# Mutating a minibinder against a Spirosoma response regulator

The target was a LytR/AlgR family response regulator transcription factor from Spirosoma.

Target sequence, possibly a single domain: MNAPLPPLSKLIKIPGIASPVQSETISHFEGFGNYSRLFFLGKSAPVVVSQTLKLFELQLPNFLRVSKSHLVNPQHIISLDNLKGRSNQLTLSNEVFVPVSRRRIDGIRTQLSVQGVH

Starting minibinder sequence: ESPREKAIREMGEQLEAMQKDRKELGEKPLTAKELEKDGIVVFQAYRENNGKKPLSEEELKSIYREVKARQ

Folding the sequences together gives this model.
């Protein structure tokens, strides 16, 4: 079922971070198997957290799992580039580049097209 | 509660939470090697994120051993 309503900012509680986190301040998560790195907008240094990408995917269903190692806030995607001879990558608001896996690229492209991201 | 006793309690709680999360996701529990390795990384990050003094690797391993010994 298509959910046309825009994703709303949501407070989530992350163990290891004292205050609840507004989801809109999150750029993306980078997974390391048994723990993750959380990247905030406007900050280059990540915060290491004990949860996995799978757990965050459940808490933040509007975030996009673009690869085995990346879960991205779609509100901060600037563009998806499919450069000749290269794997597809997303450009995020922080000028961070995130690869999109072959398995997921078609679904990601479709969802970004609906949201008007090119 | 002494700083060391607090660190032991806090690490123990964090290791339990990591295993609880995996259980709730229907995943295999972390092995003892994984808990020590990744649990130490996460605990040091927790301390840094909360403005606490970083501990040496030797201190972290000592705390981990005590956590396991009390189980």
């Amino acid at each position: 079922m298509n959910a046309p309503l825009p994703p709303l900012s949501k407070l989530i509680k992350i163990p290891g971070i004292a205050s609840p986190v507004q989801s809109e301040t999150i750029s993306h998560f980078e997974g390391f198997g048994n723990y993750s790195r959380l990247f905030f907008l406007g900050k280059s240094a990540p915060v290491v957290v004990s949860q996995t990408l799978k757990l965050f995917e459940l808490q933040l269903p509007n975030f996009l799992r673009v690869s085995k190692s990346h879960l991205v806030n779609p509100q901060h995607i600037i563009s998806l580039d499919n450069l000749k001879g290269r794997s597809n990558q997303l450009t995020l608001s922080n000028e961070v580049f995130v690869p999109v896996s072959r398995r997921r690229i078609d679904g990601i492209r479709t969802q970004l097209s609906v949201q008007g991201v090119h | 509660e002494s700083p060391r006793e607090k660190a032991i309690r806090e690490m123990g709680e964090q290791l339990e939470a990591m295993q609880k999360d995996r259980k709730e996701l229907g995943e295999k529990p972390l092995t003892a090697k994984e808990l020590e390795k990744d649990g130490i990384v996460v605990f040091q990050a927790y301390r840094e994120n909360n403005g606490k003094k970083p501990l040496s690797e030797e201190e972290l391993k000592s705390i981990y051993r005590e956590v396991k010994a009390r189980q």

Every structure and binding effect described here was computed, not measured.

1. With leucine in place of Gln14, histidine in place of Leu25 and glycine in place of Ala45, the binder was predicted to be far inferior to the starting design. Leu25, in the first helix, had rested against the target's Lys54 and Leu55, and Ala45, in the second, against its Val48, while Gln14 had no regular partner. The candidate could not be placed reliably, so the cause was unclear, and the start remained the parent sequence.

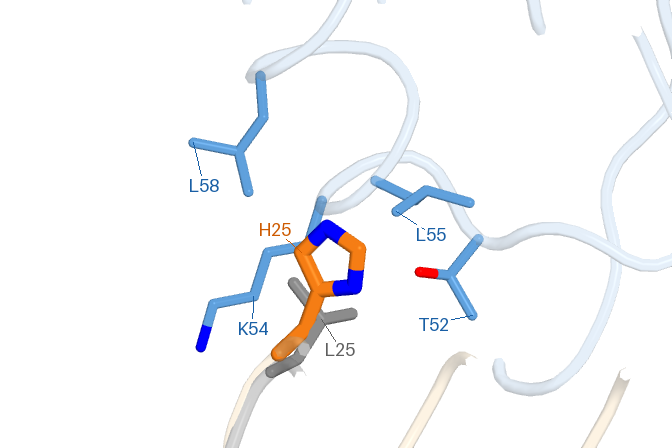
Histidine (orange) in place of Leu25 (gray), overlaid on the parent's pose, with target residues Thr52, Lys54, Leu55 and Leu58 in blue. These views use one predicted model apiece and draw its polar contacts as dashes; the text goes by what most predictions agree on, which may be fewer bonds.

2. Carrying arginine in place of Gln14 and tryptophan in place of Met18, the binder formed a stronger predicted interaction than the parent sequence did. Met18, in the first helix, had only grazed the target's Asn34 and Ser50. Tryptophan lay against both and hydrogen-bonded to the Ser50 backbone, plausibly because it combines a broad ring with an NH donor. Arg14 brushed the target's Pro15 and Gly16. Elsewhere, binder Glu27 traded a salt bridge with target Lys54 for a hydrogen bond to Thr52, and binder Arg22 lost its bond to Asn34. Both mutations were carried forward.

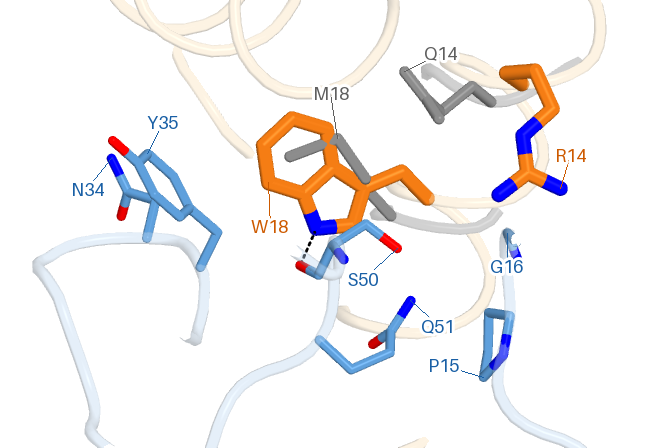
Tryptophan in place of Met18 and arginine in place of Gln14, with target residues including Pro15, Gly16, Asn34 and Ser50.

3. The prediction for valine in place of Arg14, phenylalanine in place of Leu30 and glycine in place of Asn50 was severely impaired binding. Leu30, in a binder loop, had leaned on the target's Asn34, while Asn50 had bonded to the backbone of target Gly16, which Arg14 also skimmed. No dependable complex emerged, perhaps because both patches were disturbed at once.

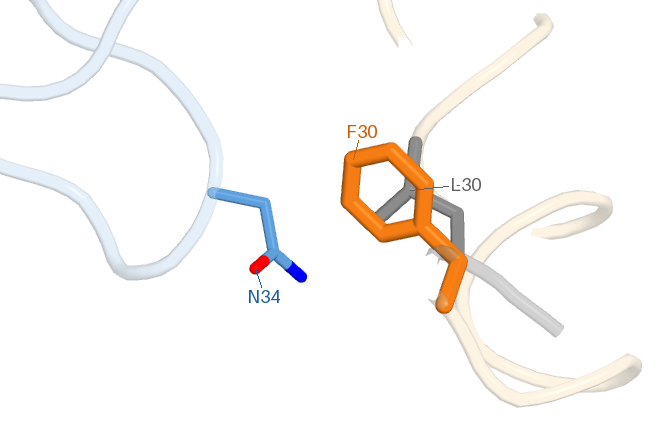
Phenylalanine in place of Leu30, with the target's Asn34.

4. With asparagine in place of Asp21 and serine in place of Asn49, the candidate was expected to be a much poorer binder. Both original residues had made only glancing contacts, Asp21 with the target's Pro15 and Gln51, and Asn49 with its Gly16, Ile17, Val47 and Val48. These do not explain so large a drop, and the candidate's position was uncertain.

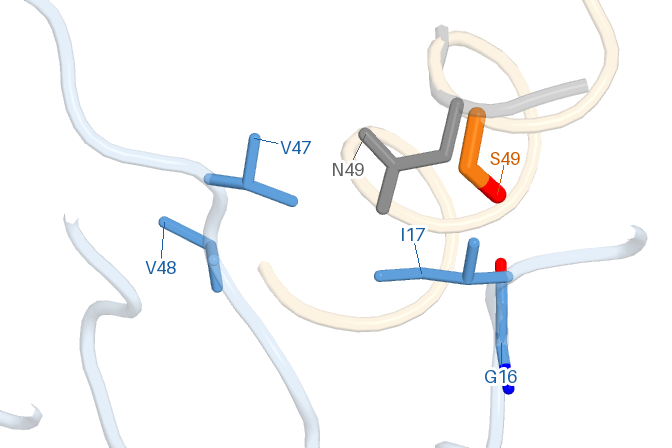
Serine in place of Asn49, overlaid on the parent's pose, with target Gly16, Ile17, Val47 and Val48.

5. Carrying serine in place of Val41 and methionine in place of Val42, the binder had a far weaker modelled interaction than the parent sequence. Both second-helix valines had pressed against the target's Tyr35, and Val42 also met its Ser50. No convincing arrangement was found. A small polar serine and a long, flexible methionine may cover an aromatic ring less well than two compact, branched side chains.

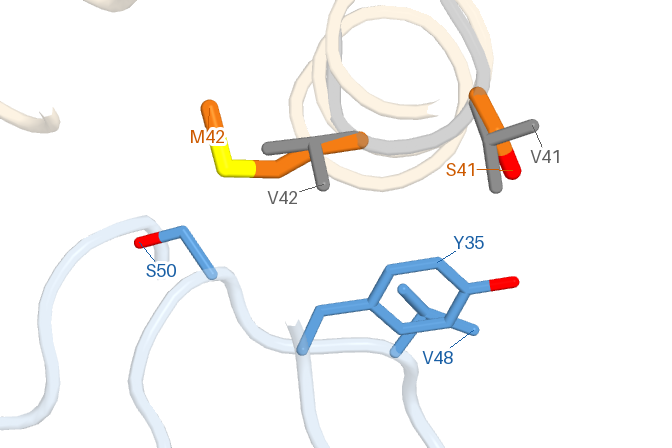
Serine in place of Val41 and methionine in place of Val42, overlaid on the parent's pose, with target Tyr35, Val48 and Ser50.

6. For lysine in place of Arg14 and proline in place of Asp21, the computed result was greatly impaired binding. Lys14 lost arginine's light touch on the target's Pro15 and Gly16, while Pro21 settled against its Leu55. Binder Glu27 swung from target Thr52 back to Lys54, and binder Leu25 lost a backbone hydrogen bond to Lys54. Proline lacks the backbone NH that a helix needs, so distortion of the first helix may have outweighed the new contact.

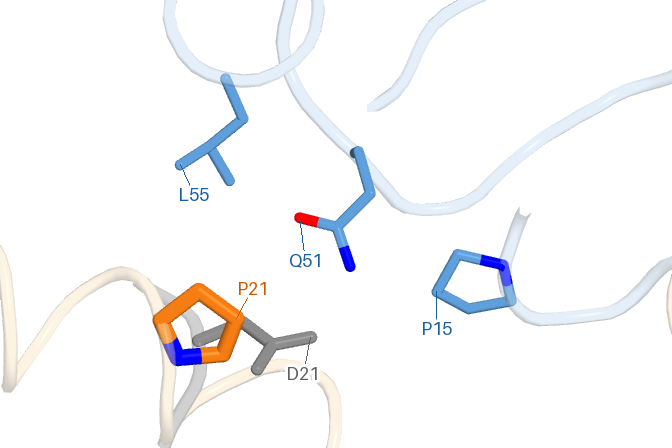
Proline in place of Asp21, with the target's Pro15, Gln51 and Leu55.

7. With glutamine in place of Trp18 and tyrosine in place of Asp21, the binder was predicted to be far inferior, and it had no trustworthy placement. Glutamine can donate a hydrogen bond, but lacks the ring that had covered the target's Asn34 and Ser50. That is a plausible cause, although tyrosine also added bulk where Asp21 had just reached the target's Pro15 and Gln51.

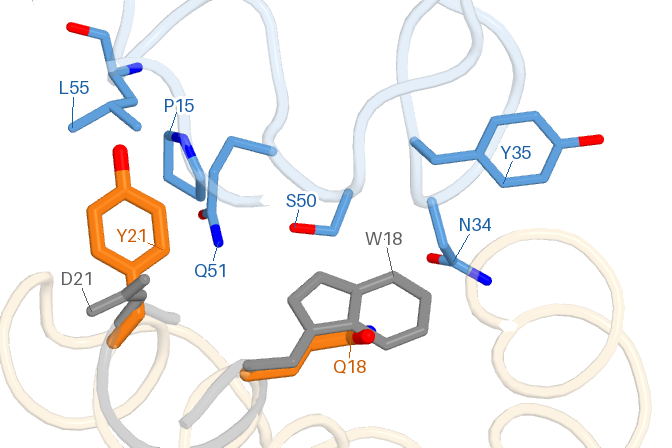
Glutamine in place of Trp18 and tyrosine in place of Asp21, overlaid on the parent's pose, with target residues including Pro15, Asn34, Ser50 and Gln51.

8. Carrying asparagine in place of Leu25 and isoleucine in place of Val41, the binder formed a stronger computed interaction than the parent sequence. Asn25 still rested on the target's Leu55, though without the backbone bond to Lys54. Ile41 stayed against target Tyr35, keeping valine's branched shape with one more carbon. Binder Glu27 gained packing with Leu55, and binder Glu34 a hydrogen bond to target Asn34, so the benefit may have come from a small resettling of the interface. This candidate became the parent sequence.

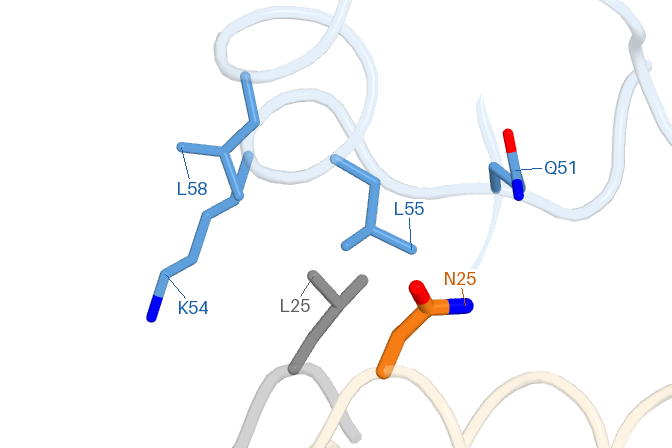
Asparagine in place of Leu25, with the target's Gln51, Lys54, Leu55 and Leu58.

9. Modelling aspartate in place of Glu27 and isoleucine in place of Leu30 gave sharply impaired binding. Glu27 had bonded to the target's Thr52 and lain against its Leu55, whereas the shorter aspartate scarcely reached Thr52. Ile30 kept only a trace of leucine's contact with target Asn34. Binder Arg22 regained its bond to Asn34, but binder Asp21 lost one to target Gln51. Reach and shape seemed to matter in this binder loop, even with charge and hydrophobicity preserved.

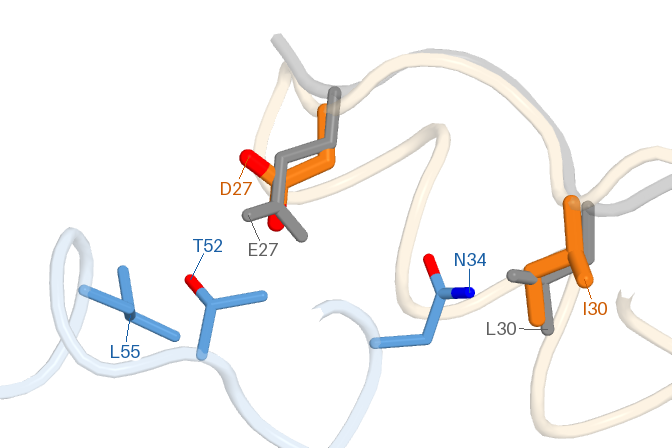
Aspartate in place of Glu27 and isoleucine in place of Leu30, with target Asn34, Thr52 and Leu55.

10. With glutamate in place of Pro3 and histidine in place of Trp18, the candidate was expected to bind much less well, and its position was unresolved. Pro3 had made no lasting target contact, so suspicion fell on position 18. Histidine offers a ring and an NH, but may be too small to cover the target's Asn34 while reaching its Ser50 backbone.

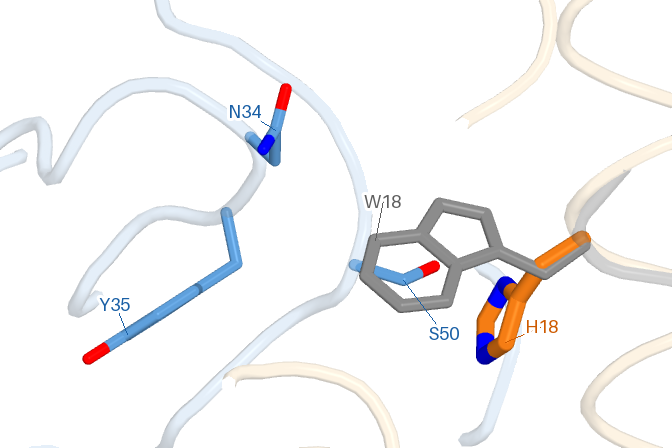
Histidine in place of Trp18, overlaid on the parent's pose, with target Asn34, Tyr35 and Ser50.

11. Carrying histidine in place of Arg22 and aspartate in place of Ala45, the binder had a far weaker predicted interaction, with no reliable geometry. Arg22 had only skimmed the target's Asn34 and Thr52, while Ala45 had sat against its Val48. Putting a charge beside that nonpolar side chain could be costly, though neither mutation was tried alone.

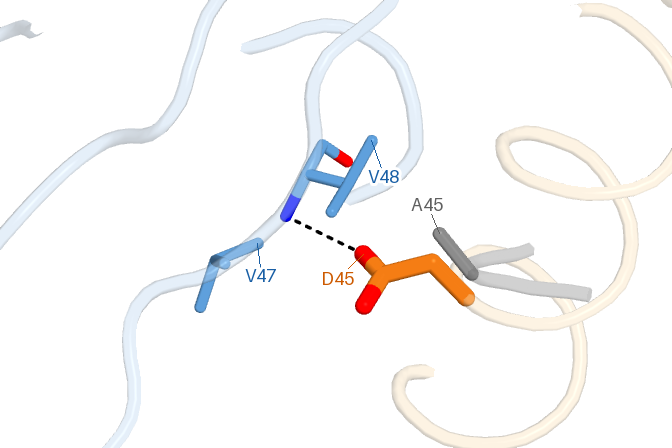
Aspartate in place of Ala45, with the target's Val47 and Val48.

12. The prediction for serine in place of Gly12, glycine in place of Ala45 and aspartate in place of Tyr46 was improved binding. Position 12 still had no steady partner, Gly45 loosened the contact with target Val48, and Asp46 brushed target Gly16 as tyrosine had. These contacts explain little, but binder Arg14 gained a hydrogen bond to target Ser50, and serine may have steadied the first helix. Gly45 had also appeared in candidate 1, so that setback probably depended on the accompanying residues. All three mutations joined the parent sequence.

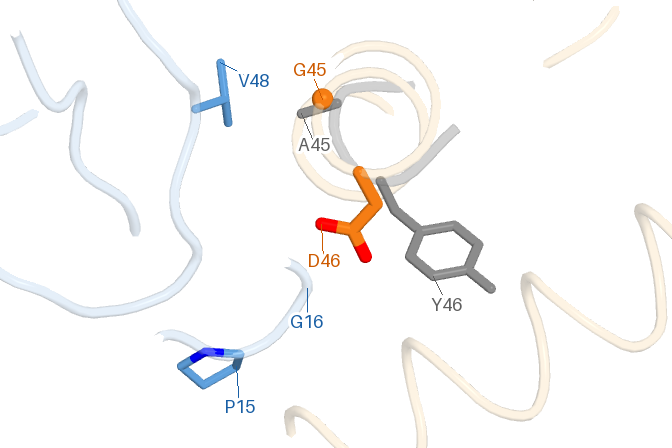
Glycine in place of Ala45 and aspartate in place of Tyr46, with target Pro15, Gly16 and Val48.

13. With leucine in place of Glu27, glutamate in place of Ile41 and tyrosine in place of Asp46, the binder was computed to be far inferior. Leu27 could not keep glutamate's bond to the target's Thr52 and hardly met its Leu55. Ile41 had spanned target Tyr35 and Val48, but Glu41 held only Tyr35, and Tyr46 lost the faint contact with target Gly16. Binder Arg14 and Glu34 also lost their bonds to target Ser50 and Asn34, suggesting a wider loosening.

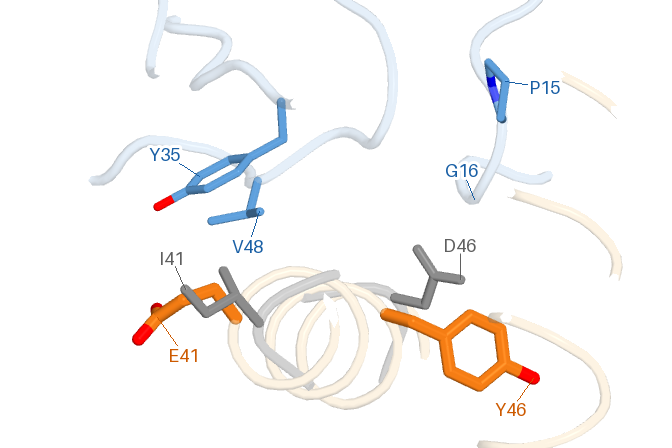
Glutamate in place of Ile41 and tyrosine in place of Asp46, with target Pro15, Gly16, Tyr35 and Val48.

14. Carrying glutamate in place of Leu35, glutamine in place of Asn49 and lysine in place of Glu58, the binder formed a much weaker modelled interaction and could not be positioned with confidence. Of the three, only Asn49 had engaged the target, by now through a hydrogen bond to the Val48 backbone. The longer glutamine might misplace that amide, and a charge at position 35 might unsettle the binder's own fold.

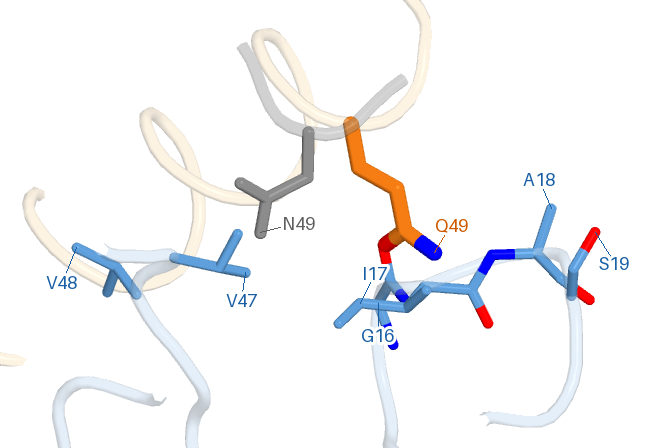
Glutamine in place of Asn49, overlaid on the parent's pose, with target Gly16 through Ser19, Val47 and Val48.

15. For arginine in place of Glu16 and glutamine in place of Asn49, the computed outcome was heavily impaired binding, without a settled complex. Glu16 had no consistent target partner. The recurrence of Gln49 strengthened the suspicion that the bond to the target's Val48 needed asparagine's length, although it did not isolate that effect.

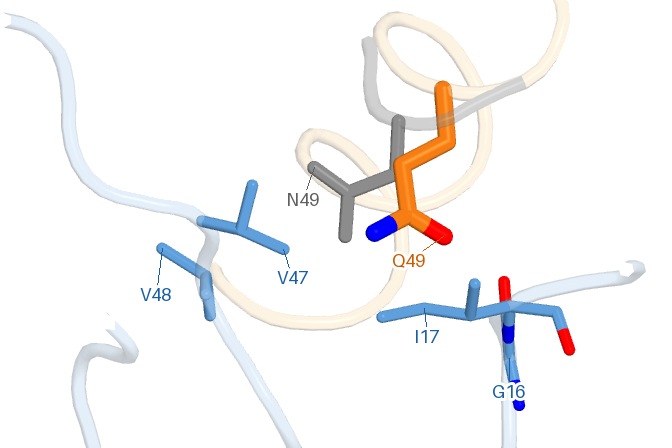
Glutamine in place of Asn49, overlaid on the parent's pose, with target Gly16, Ile17, Val47 and Val48.

16. With aspartate in place of Glu34 and threonine in place of Ser56, the candidate was predicted to be a far poorer binder, of uncertain placement. Ser56 lay in a loop with no stable target contact, whereas Glu34, in the second helix, had hydrogen-bonded to the target's Asn34. Aspartate carries the same charge on a chain one carbon shorter, and may have fallen short.

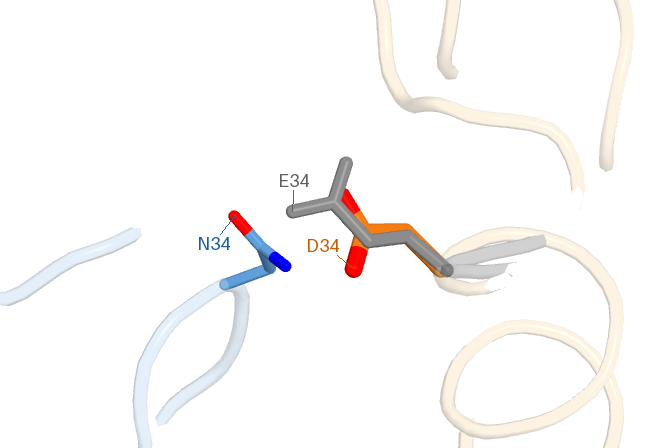
Aspartate in place of Glu34, overlaid on the parent's pose, with the target's Asn34.

17. Carrying aspartate in place of Glu27 and proline in place of Gly45, the binder was expected to interact far more weakly than the parent sequence. No credible complex resulted. Shortening Glu27 may have cost its hold on the target's Thr52 and Leu55, as in candidate 9, while proline could have bent the second helix beside target Val48.

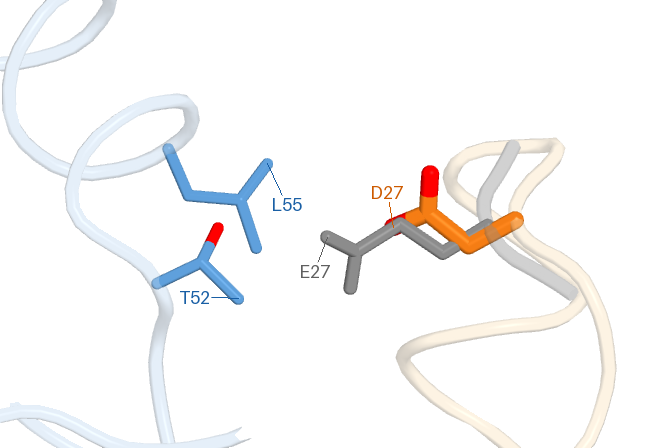
Aspartate in place of Glu27, overlaid on the parent's pose, with target Thr52 and Leu55.

18. Modelling arginine in place of Glu16, aspartate in place of Glu34 and lysine in place of Glu58 gave greatly impaired binding and no clear placement. Only Glu34 had held a steady target contact, with Asn34. Its shortening was again a suspect, as in candidate 16, but the charge reversals in the first and third helices could also have contributed.

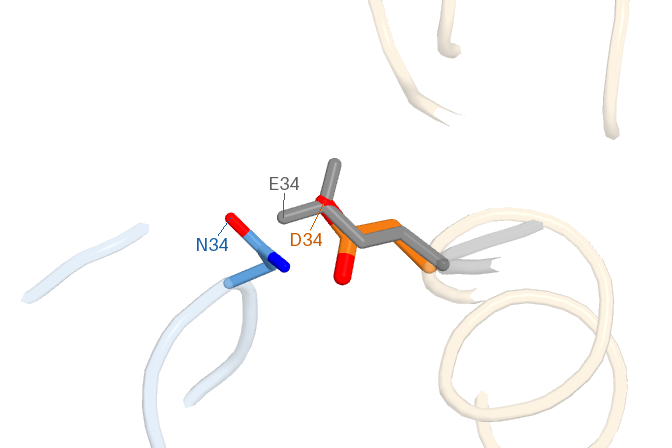
Aspartate in place of Glu34, superimposed on the parent's pose, with target Asn34.

19. With lysine in place of Glu27, glutamine in place of Leu30 and asparagine in place of Asp38, the binder was predicted to be far inferior. Glu27 had engaged the target's Thr52 and Leu55, Leu30 had rested on its Asn34, and Asp38 had bonded to Asn34 while lying against Tyr35. The new contacts could not be determined, but removing two carboxylates and a nonpolar side chain plausibly disrupted both patches.

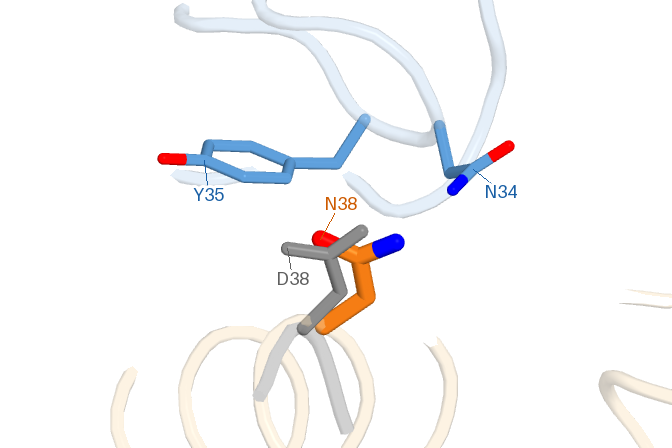
Asparagine in place of Asp38, overlaid on the parent's pose, with target Asn34 and Tyr35.

The best design was candidate 12, which had a confidently modelled interface and was predicted to bind far better than the start. It had accumulated Ser12, Arg14, Trp18, Asn25, Ile41, Gly45 and Asp46.

Final sequence: ESPREKAIREMSERLEAWQKDRKENGEKPLTAKELEKDGIIVFQGDRENNGKKPLSEEELKSIYREVKARQ

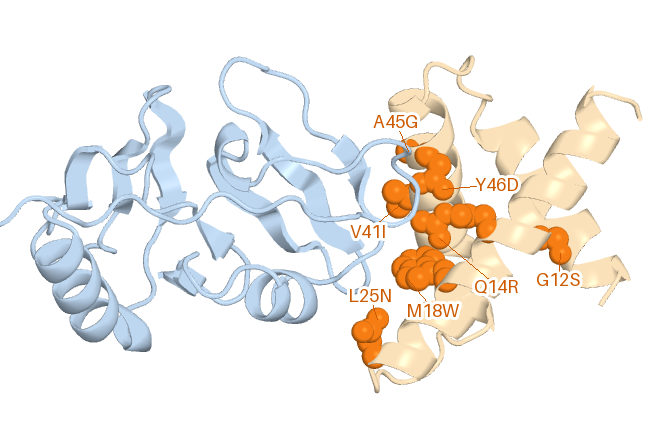
The final complex, with the target in pale blue, the binder in pale orange and side chains that differ from the start as orange spheres.

The predictions favored a binder that surrounded the target's Asn34, Tyr35 and Ser50. Tryptophan at binder position 18 covered Asn34 and Ser50 and bonded to the Ser50 backbone, with Arg14 adding another bond to Ser50. The binder's Leu30 supplied nonpolar packing against Asn34, and its Glu34 and Asp38 supplied hydrogen-bond acceptors. Branched hydrophobic side chains at binder positions 41 and 42 suited Tyr35, with Ile41 also reaching target Val48.

Around that center, the favored residues were a glutamate at binder position 27, long enough to reach target Thr52 and Leu55, an asparagine at 25 against Leu55, and an asparagine at 49 bonded to the Val48 backbone. Position 45 accommodated the small alanine and glycine.

The predictions disfavored candidates with smaller residues at 18, shorter acids at 27 or 34, serine or glutamate at 41, serine or glutamine at 49, aspartate at 45, replacements for Asp21, or proline within the contacting helices. Because mutations always came in groups, each of these preferences is an inference. Together they suggest that this target favors side chains of the proper length and shape as well as the proper charge or polarity.